Design review of a nanobody against a Microgenomates endonuclease

The starting design was a 124-residue nanobody that sat with all three CDR loops against an endonuclease from the Microgenomates group.

Target sequence: MFYTYILIGVKCPKTYVGHTNDWERRLLKHNSGYGVFTKRYGPWKIIHKEEFLTEKESIKREKYFKSAAGRRWMKKNLFENARVAER

Starting design: QVQLVESGGGLVQAGDSLTLSCAASGRTSSTIAMGWFRQHPGKEREFVASIIVRLGITYYADSVKGRFTISRDDVKNMVYLQMNSLKPEDTAVYYCAATDSMGDFDDPNKYDYWGQGTQVTVSS

Predicted structure:
């Protein structure tokens, strides 16, 4: 099983998009500070995760989230306060 | 599109607490983050605190961490700044701001909507 995920910094307002075959281990590594980028902008909280049968699908979705269209998707689906829009 | 009205400012003594409120109205459904900024005399606006509306994640300037708390009432569409252990250097005009843009929620240049400001004066 492969995953595409989106993280947000708990202390710094940065987002990170990645893919993995072991998202629990990957999240632990981001929050333990082993990587240069994860240490610089951590700790991290997961805000979105999608599952795929193949790595190719997960990489394609990661590329989408890193595109302008994917940023618009993230804005509308993860950040906008849809519940307030009803009135 | 989004109207912001601050309240709760005033004159207090060093060590006191004060709560600022910000009422948001208008087209708030696309609002991603709200924040508090402050402007000392003769200086540019500086970041104080922000909250990502949908996620509840909060960010603070180093100078206010542990003393100030940003919170939100989703039902009333209100954002609050609880200010504890106030110091004379906290004296400033405090502004509520909102953004529809992603990223850099600690950057005043990313905020599109601003209130008129409320004065907080902390005497020694």
């Amino acid at each position: 099983m492969f995953y595409t995920y989106i993280l947000i910094g708990v202390k710094c307002p940065k987002t990170y998009v990645g893919h993995t075959n072991d998202w629990e281990r990957r999240l632990l590594k981001h929050n333990s500070g082993y990587g240069v980028f994860t240490k610089r902008y951590g700790p991290w909280k997961i805000i979105h995760k999608e599952e795929f049968l193949t790595e190719k699908e997960s990489i394609k979705r990661e590329k989408y989230f890193k595109s302008a269209a994917g940023r618009r998707w993230m804005k509308k689906n993860l950040f906008e306060n849809a519940r307030v829009a009803e009135r | 599109q989004v109207q912001l009205v601050e309240s709760g400012g005033g004159l207090v003594q060093a060590g006191d607490s004060l709560t600022l409120s910000c009422a948001a109205s208008g087209r708030t459904s696309s609002t991603i983050a709200m924040g508090w900024f402050r402007q000392h005399p003769g200086k540019e606006r500086e970041f104080v605190a922000s909250i990502i509306v949908r996620l509840g994640i909060t960010y603070y300037a180093d100078s206010v961490k542990g003393r100030f708390t940003i919170s939100r009432d989703d039902v009333k569409n209100m954002v609050y700044l609880q200010m504890n252990s106030l110091k004379p250097e906290d004296t400033a005009v405090y502004y509520c701001a909102a953004t529809d843009s992603m990223g850099d929620f600690d950057d005043p240049n990313k905020y599109d909507y601003w209130g008129q400001g409320t004065q907080v004066t902390v005497s020694s």

CDR2 covered target residues I8 to P13, I47 and N77 to N81. CDR1 met target K75, F79 and N81, while CDR3 reached from target P13 and K14 to the helix carrying M74, K75 and F79. Numbering is sequential along each chain and follows no antibody scheme. All structures and outcomes were computed, and none was confirmed by experiment. Each variant was built on the best design so far, the incumbent, and compared with it.

1. The first variant was S29->H + I57->V + M102->Q. Binder S29 had shared a backbone hydrogen bond with target N81, I57 had grazed the target around I8, and M102 had rested on target M74, K75 and F79. The result was predicted to be a poorer binder than the incumbent. It could not be placed reliably on the target. A polar amide may have suited the greasy patch less well than methionine, but that replacement was not isolated.

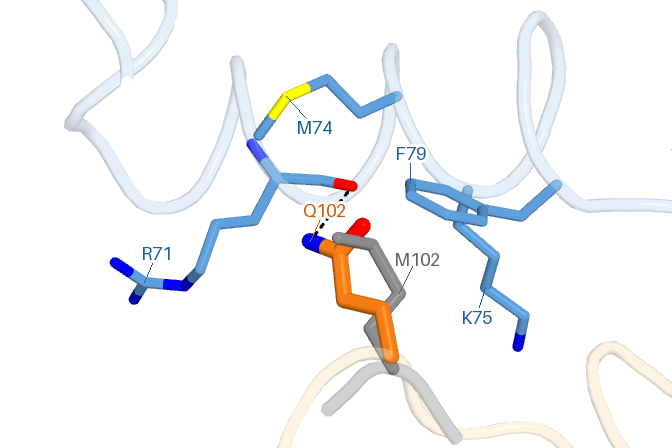
M102->Q beside target R71, M74, K75 and F79, with the old side chain gray, the new one orange and target residues blue. These views use one predicted model apiece and draw its polar contacts as dashes; the text goes by what most predictions agree on, which may be fewer bonds.

2. Y59->W replaced a CDR2 tyrosine that lay along target V10 to P13 and hydrogen-bonded to the G9 backbone. The replacement was expected to leave binding about as it was. Tryptophan lay against target I8 and K11 to P13 and bonded to the backbone of G9, V10 and C12. It probably filled the same role, a broad ring with a hydrogen-bond donor.

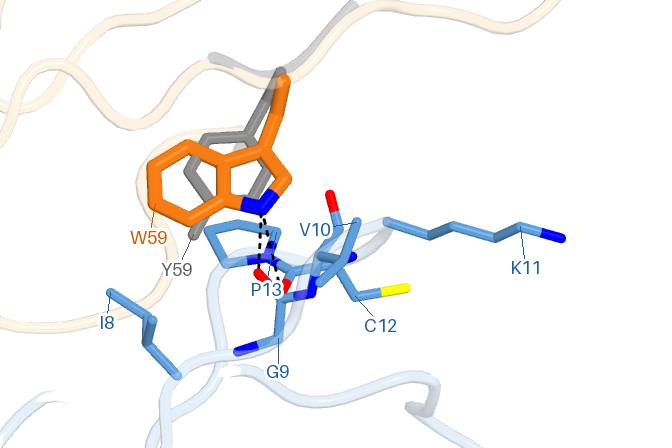
Y59->W beside target I8 through P13.

3. In S30->R + S101->G + D104->G, binder S30 had brushed target E80, S101 had no lasting contact, and D104 had formed a salt bridge with target K14. With these replacements, the modelled complex was about as stable as before. R30 still only brushed target E80, which binder I32 now also met, and G104 grazed target P13. The salt bridge was apparently dispensable, or its loss was offset.

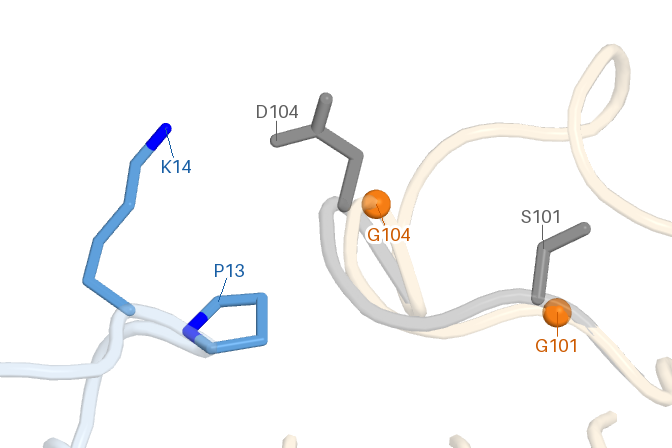
D104->G and S101->G near target P13 and K14.

4. S30->N + R54->G + D104->G altered two of the same positions and binder R54, which had lain across target L78, F79 and E80 and bonded to the N77 and E80 backbone. Predicted binding was on par with the incumbent. G54 made a backbone hydrogen bond with target F79, while binder I32 and L55 picked up target E80 and L78 respectively, perhaps compensating for the missing arginine.

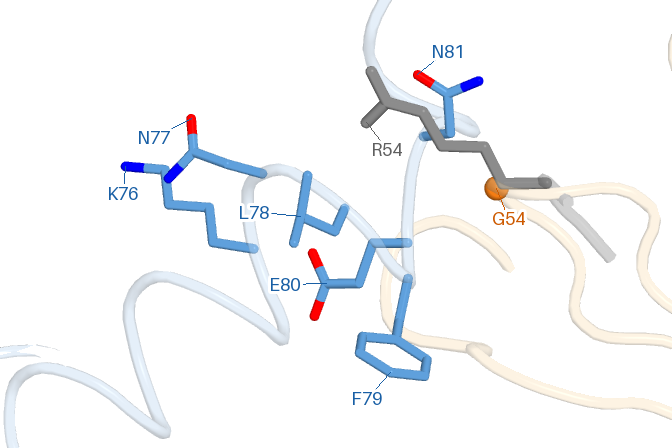
R54->G beside target K76 through N81.

5. T28->V + T31->R + Y59->Q changed the tyrosine on the target's G9 to P13 stretch and two CDR1 threonines, which had lightly touched target V84 and F79 to N81 respectively. The set was expected to weaken binding greatly. No dependable pose emerged, so loss of the aromatic ring was only a plausible cause.

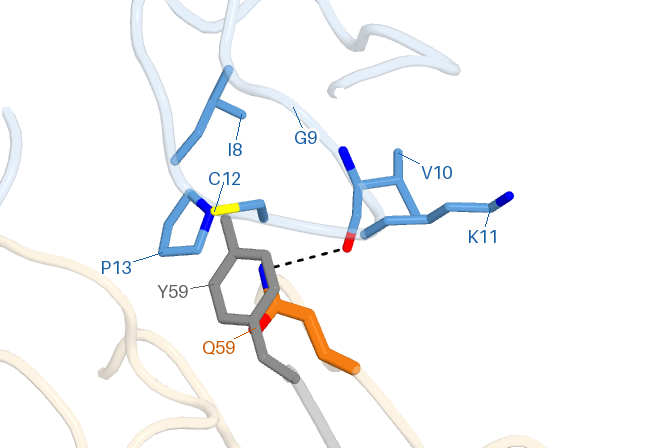
Y59->Q beside target I8 through P13.

6. I32->V shortened a CDR1 side chain that rested on target K75 and F79. With valine, the complex was predicted to be more stable, and this variant became the incumbent. V32 kept both contacts, and binder T31 gained a backbone hydrogen bond with target N81. The smaller branched side chain may have let the loop settle closer while preserving its hydrophobic fit.

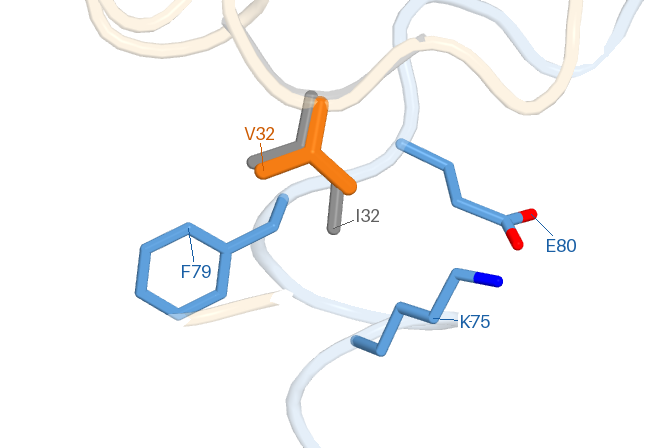
I32->V beside target K75, F79 and E80.

7. In T28->Y + L55->Y + Y59->V, binder T28 had grazed target N81, L55 had sat against target I47 and F79, and Y59 had lined target G9 to P13. The prediction was for a poorer binder than the incumbent. Its placement was too uncertain to yield contacts. Added bulk at 55 and the loss of ring and hydroxyl at 59 could both have contributed.

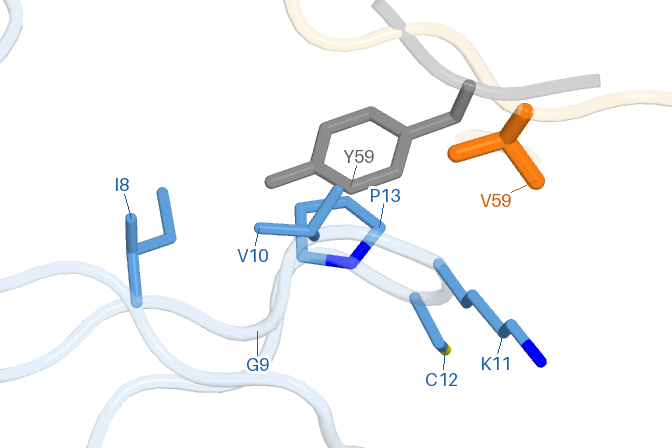
Y59->V beside target I8 through P13.

8. D100->Q + M102->I + G103->E reworked CDR3. The backbone of binder D100 had bonded to target K75, M102 had covered target M74, K75 and F79, and G103 had no steady partner. The replacements were expected to improve binding, and all three were carried forward. E103 formed a salt bridge with target R71, and I102 added R71 to the methionine's contacts. Q100 only skimmed target K75, and binder T31 lost its bond to target N81. The new charge pair and wider packing probably outweighed those losses, though their shares could not be separated.

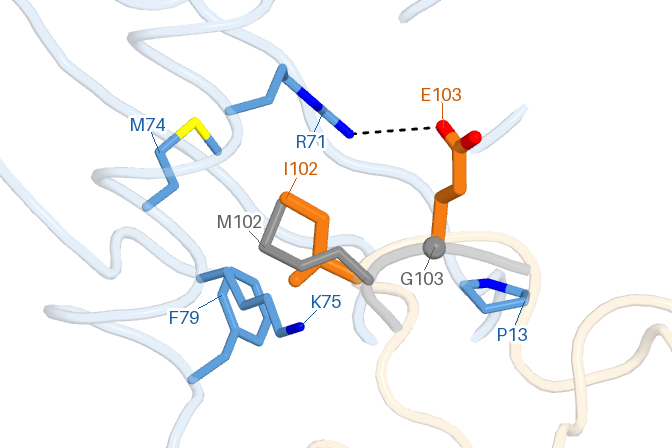
M102->I and G103->E among target P13, R71, M74, K75 and F79.

9. In I52->T + I57->M + S101->G, binder I52 had pressed on target I8 and F79, I57 had just reached target I8 to V10 and K45, and S101 had no stable contact. With this set, the computed complex was more stable, making it the new incumbent. M57 settled on target I8 and V10, while T52 and G101 held no steady contact. Binder framework residue D74 bonded to target N81, the Q100 backbone bonded to target K75, and F105 reached target F79. The gain may have come from a general reseating, and no single replacement could be credited.

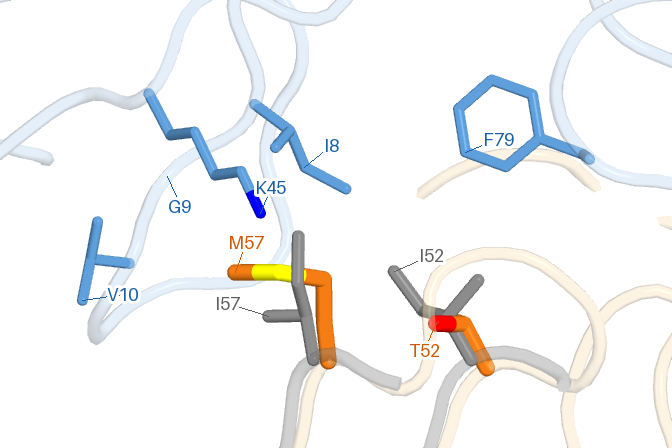
I57->M and I52->T near target I8, G9, V10, K45 and F79.

10. In S29->I + V53->G + R54->G, binder S29 had brushed target E80, V53 had leaned on target N81, and R54 had bonded to the target's N77 backbone while covering L78 to E80 and A82. This was predicted to be a far poorer binder than the incumbent. No reliable pose was found. Adjacent glycines may have removed too much packing and loosened CDR2, since the single glycine there in variant 4 had been tolerated.

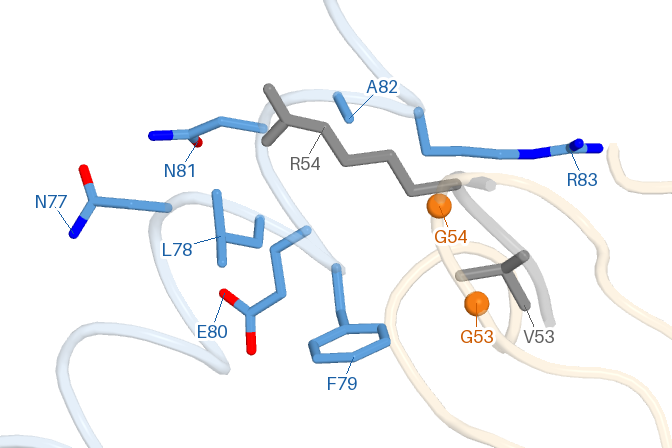
R54->G and V53->G beside target N77 through R83.

11. F105->W enlarged a CDR3 ring that touched target P13 and F79. It was expected to leave binding essentially unchanged. W105 added target I8 and binder E103 met target K14, but binder L55 came away from target F79. The larger ring seemed to redistribute contacts without a net benefit.

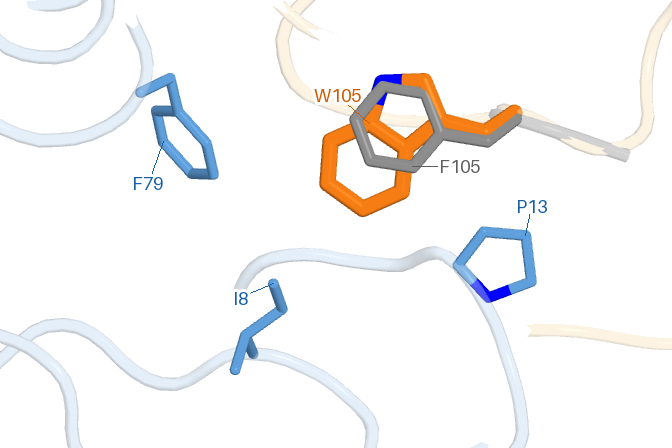
F105->W beside target I8, P13 and F79.

12. In S30->Y + V32->Q + Y59->L, binder S30 had skimmed target K75 and E80, V32 had rested on target K75 and F79, and Y59 had held the target's G9 backbone and K11 to P13. With these replacements, the complex was predicted to be much less stable. The binder had no trustworthy placement. Polarity at a hydrophobic contact and removal of the tyrosine were both possible causes.

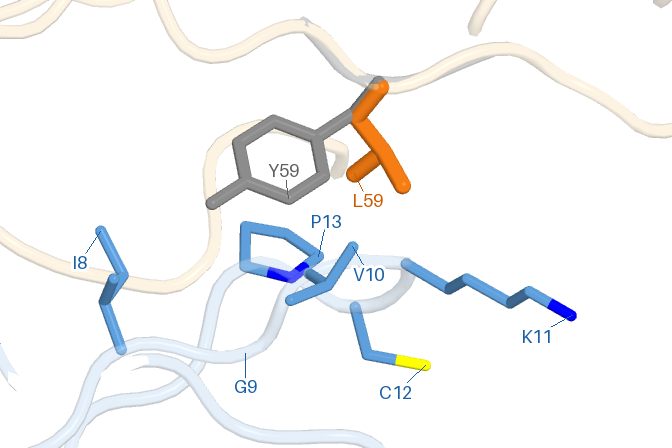
Y59->L, with the variant laid onto the earlier design's pose, beside target I8 through P13.

13. S30->D + E103->R + D106->Y altered the charge at three positions. Binder S30 had lain near target K75 and E80, E103 had paired with target R71 and hydrogen-bonded to T15, and D106 had touched target P13. Modelled binding was far poorer than the incumbent's. D30 now sat close to target E80, and R103 close to target R71. Repulsion between these like charges probably outweighed a new hydrogen bond from Y106 to target K14.

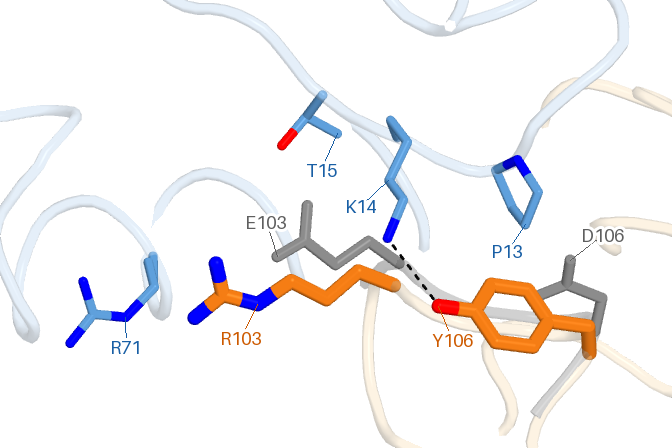
E103->R and D106->Y near target P13, K14, T15 and R71.

14. L55->Y replaced the CDR2 leucine that lay against target I47 and F79. It was expected to weaken binding. Tyrosine kept target I47 and gained packing and a hydrogen bond at target L78, but left F79. The binder's Q100 backbone also lost its bond to target K75. Despite some new contacts elsewhere, a compact aliphatic side chain appeared to fit this hydrophobic spot better.

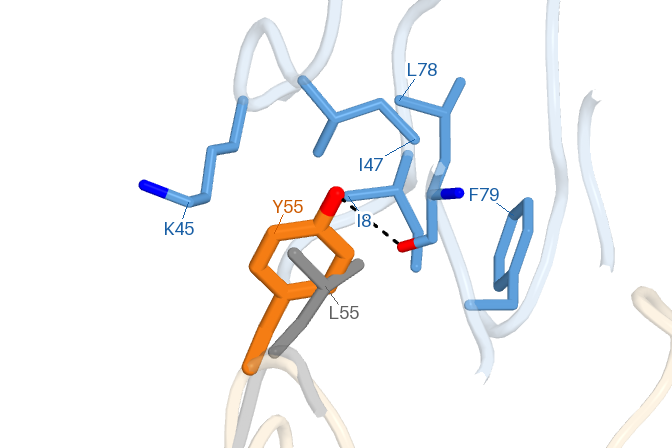
L55->Y among target I8, K45, I47, L78 and F79.

15. In S29->E + R54->F + Y59->F, binder S29 had grazed target E80, while R54 and Y59 had bonded to the target backbone at N77 and G9 respectively. With all three replaced, the computed complex was much less stable. E29 remained peripheral, and both phenylalanines packed against the target without those hydrogen bonds. Binder D74 also lost target N81. Packing alone probably could not make up for the polar contacts.

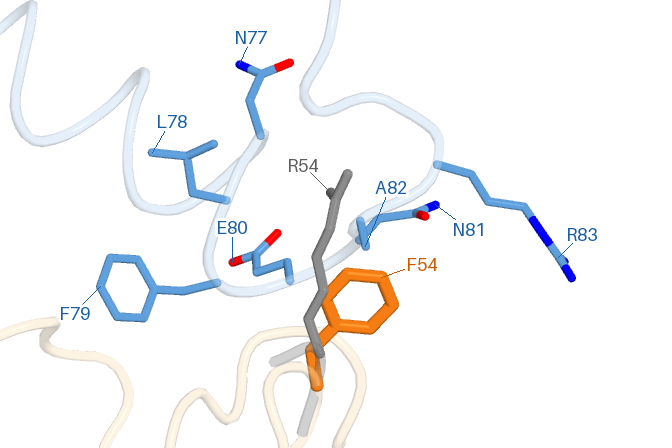
R54->F beside target N77 through R83.

16. S29->A removed the hydroxyl from a CDR1 residue in slight contact with target E80. The variant was predicted to bind on par with the incumbent. Alanine made the same glancing contact, suggesting that the hydroxyl had contributed little.

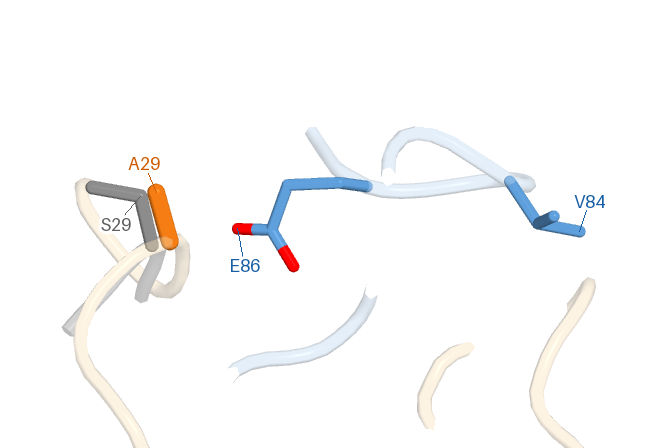
S29->A with target V84 and E86.

17. In R54->F + L55->E + I102->F, binder R54 had spanned target N77 to E80 and A82, L55 had met target I47 and F79, and I102 had covered target R71, M74, K75 and F79. The combination was expected to weaken binding sharply. F54 lay on target I47, L78 and F79 without the backbone bond, E55 traded its packing for a salt bridge with target K45, and F102 added target T15. Putting a charge in a hydrophobic position may have cost more than the bridge returned, though the phenylalanines could have shared the blame.

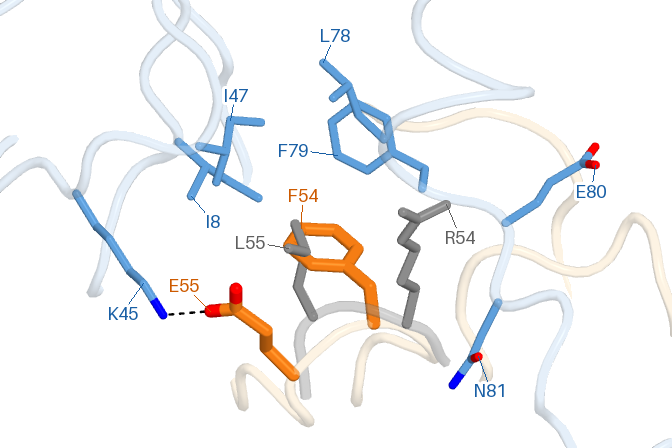
R54->F and L55->E near target I8, K45, I47 and L78 through N81.

18. F105->Y added a hydroxyl to the binder ring on target P13 and F79. With tyrosine, the modelled complex was about as stable as before. Y105 kept target P13, but both it and binder L55 lost target F79. The contacts did not explain why this cost so little.

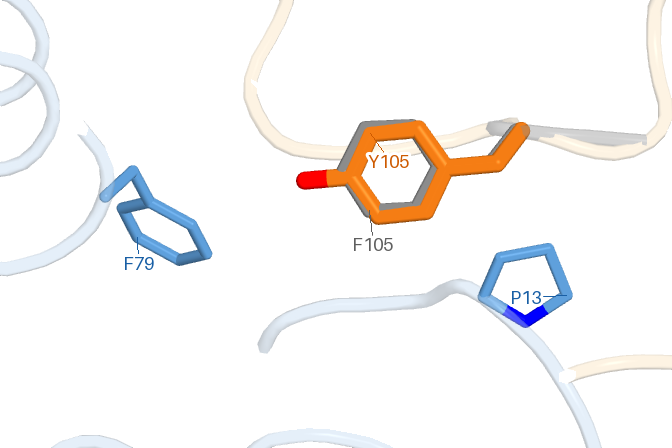
F105->Y beside target P13 and F79.

19. Y59->L, on its own, replaced the tyrosine that bonded to the target's G9 backbone and lay along K11 to P13. The prediction was for a far poorer binder than the incumbent. Leucine kept target K11 and P13 but lost C12 and the hydrogen bond, and binder L55 and F105 both left target F79. Together with the tolerated tryptophan, this suggested that a ring bearing a donor anchored the binder here.

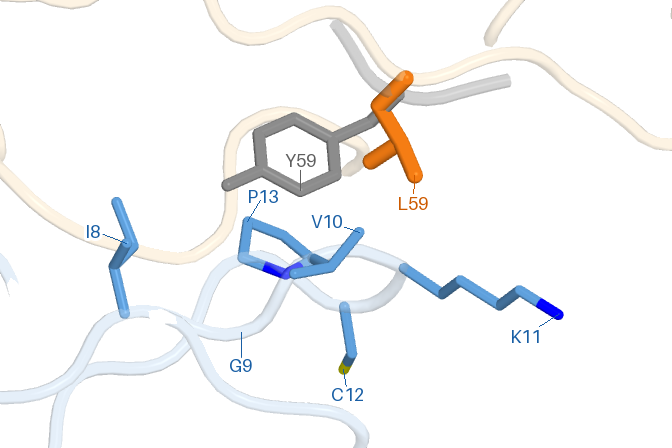
Y59->L beside target I8 through P13.

The best design overall was variant 9, which carried I32->V + I52->T + I57->M + D100->Q + S101->G + M102->I + G103->E. It was predicted to bind far better than the starting design, with moderate confidence in the modelled interface.

Final design: QVQLVESGGGLVQAGDSLTLSCAASGRTSSTVAMGWFRQHPGKEREFVASITVRLGMTYYADSVKGRFTISRDDVKNMVYLQMNSLKPEDTAVYYCAATQGIEDFDDPNKYDYWGQGTQVTVSS

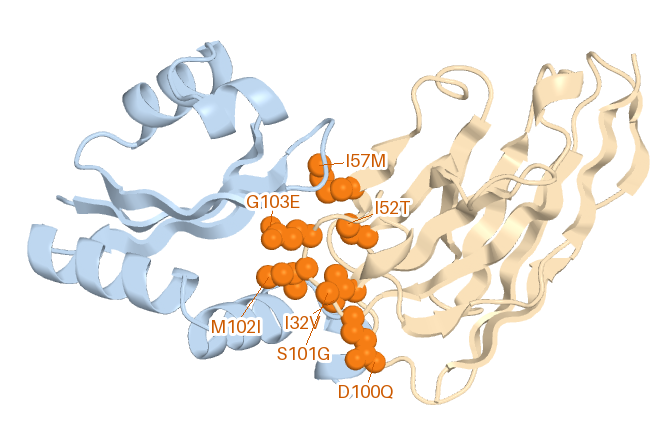
The final complex, with the target pale blue, the binder pale orange and side chains that differ from the start as orange spheres.

The predictions favored a binder that held both the target's G9 to P13 stretch and the hydrophobic surface around F79. The clearest preference was at binder position 59, for an aromatic hydrogen-bond donor: tyrosine or tryptophan served, and every variant with anything else fared worse. Around target F79, binder valine was preferred to isoleucine at 32 and leucine to tyrosine at 55, while 105 accepted phenylalanine, tyrosine or tryptophan. Methionine at 57 against target I8 and V10, isoleucine at 102 on the target helix, and glutamate at 103 opposite target R71 were favored as members of groups. Alanine at 29 was tolerated, as was glycine at 104 in early combinations.

The predictions argued against leucine at binder 59 and tyrosine at 55. On the weaker evidence of combined replacements, they also disfavored like charges facing target R71 or E80, polar side chains at binder 32, 55 or 102, phenylalanine at 54, and glycine at both 53 and 54.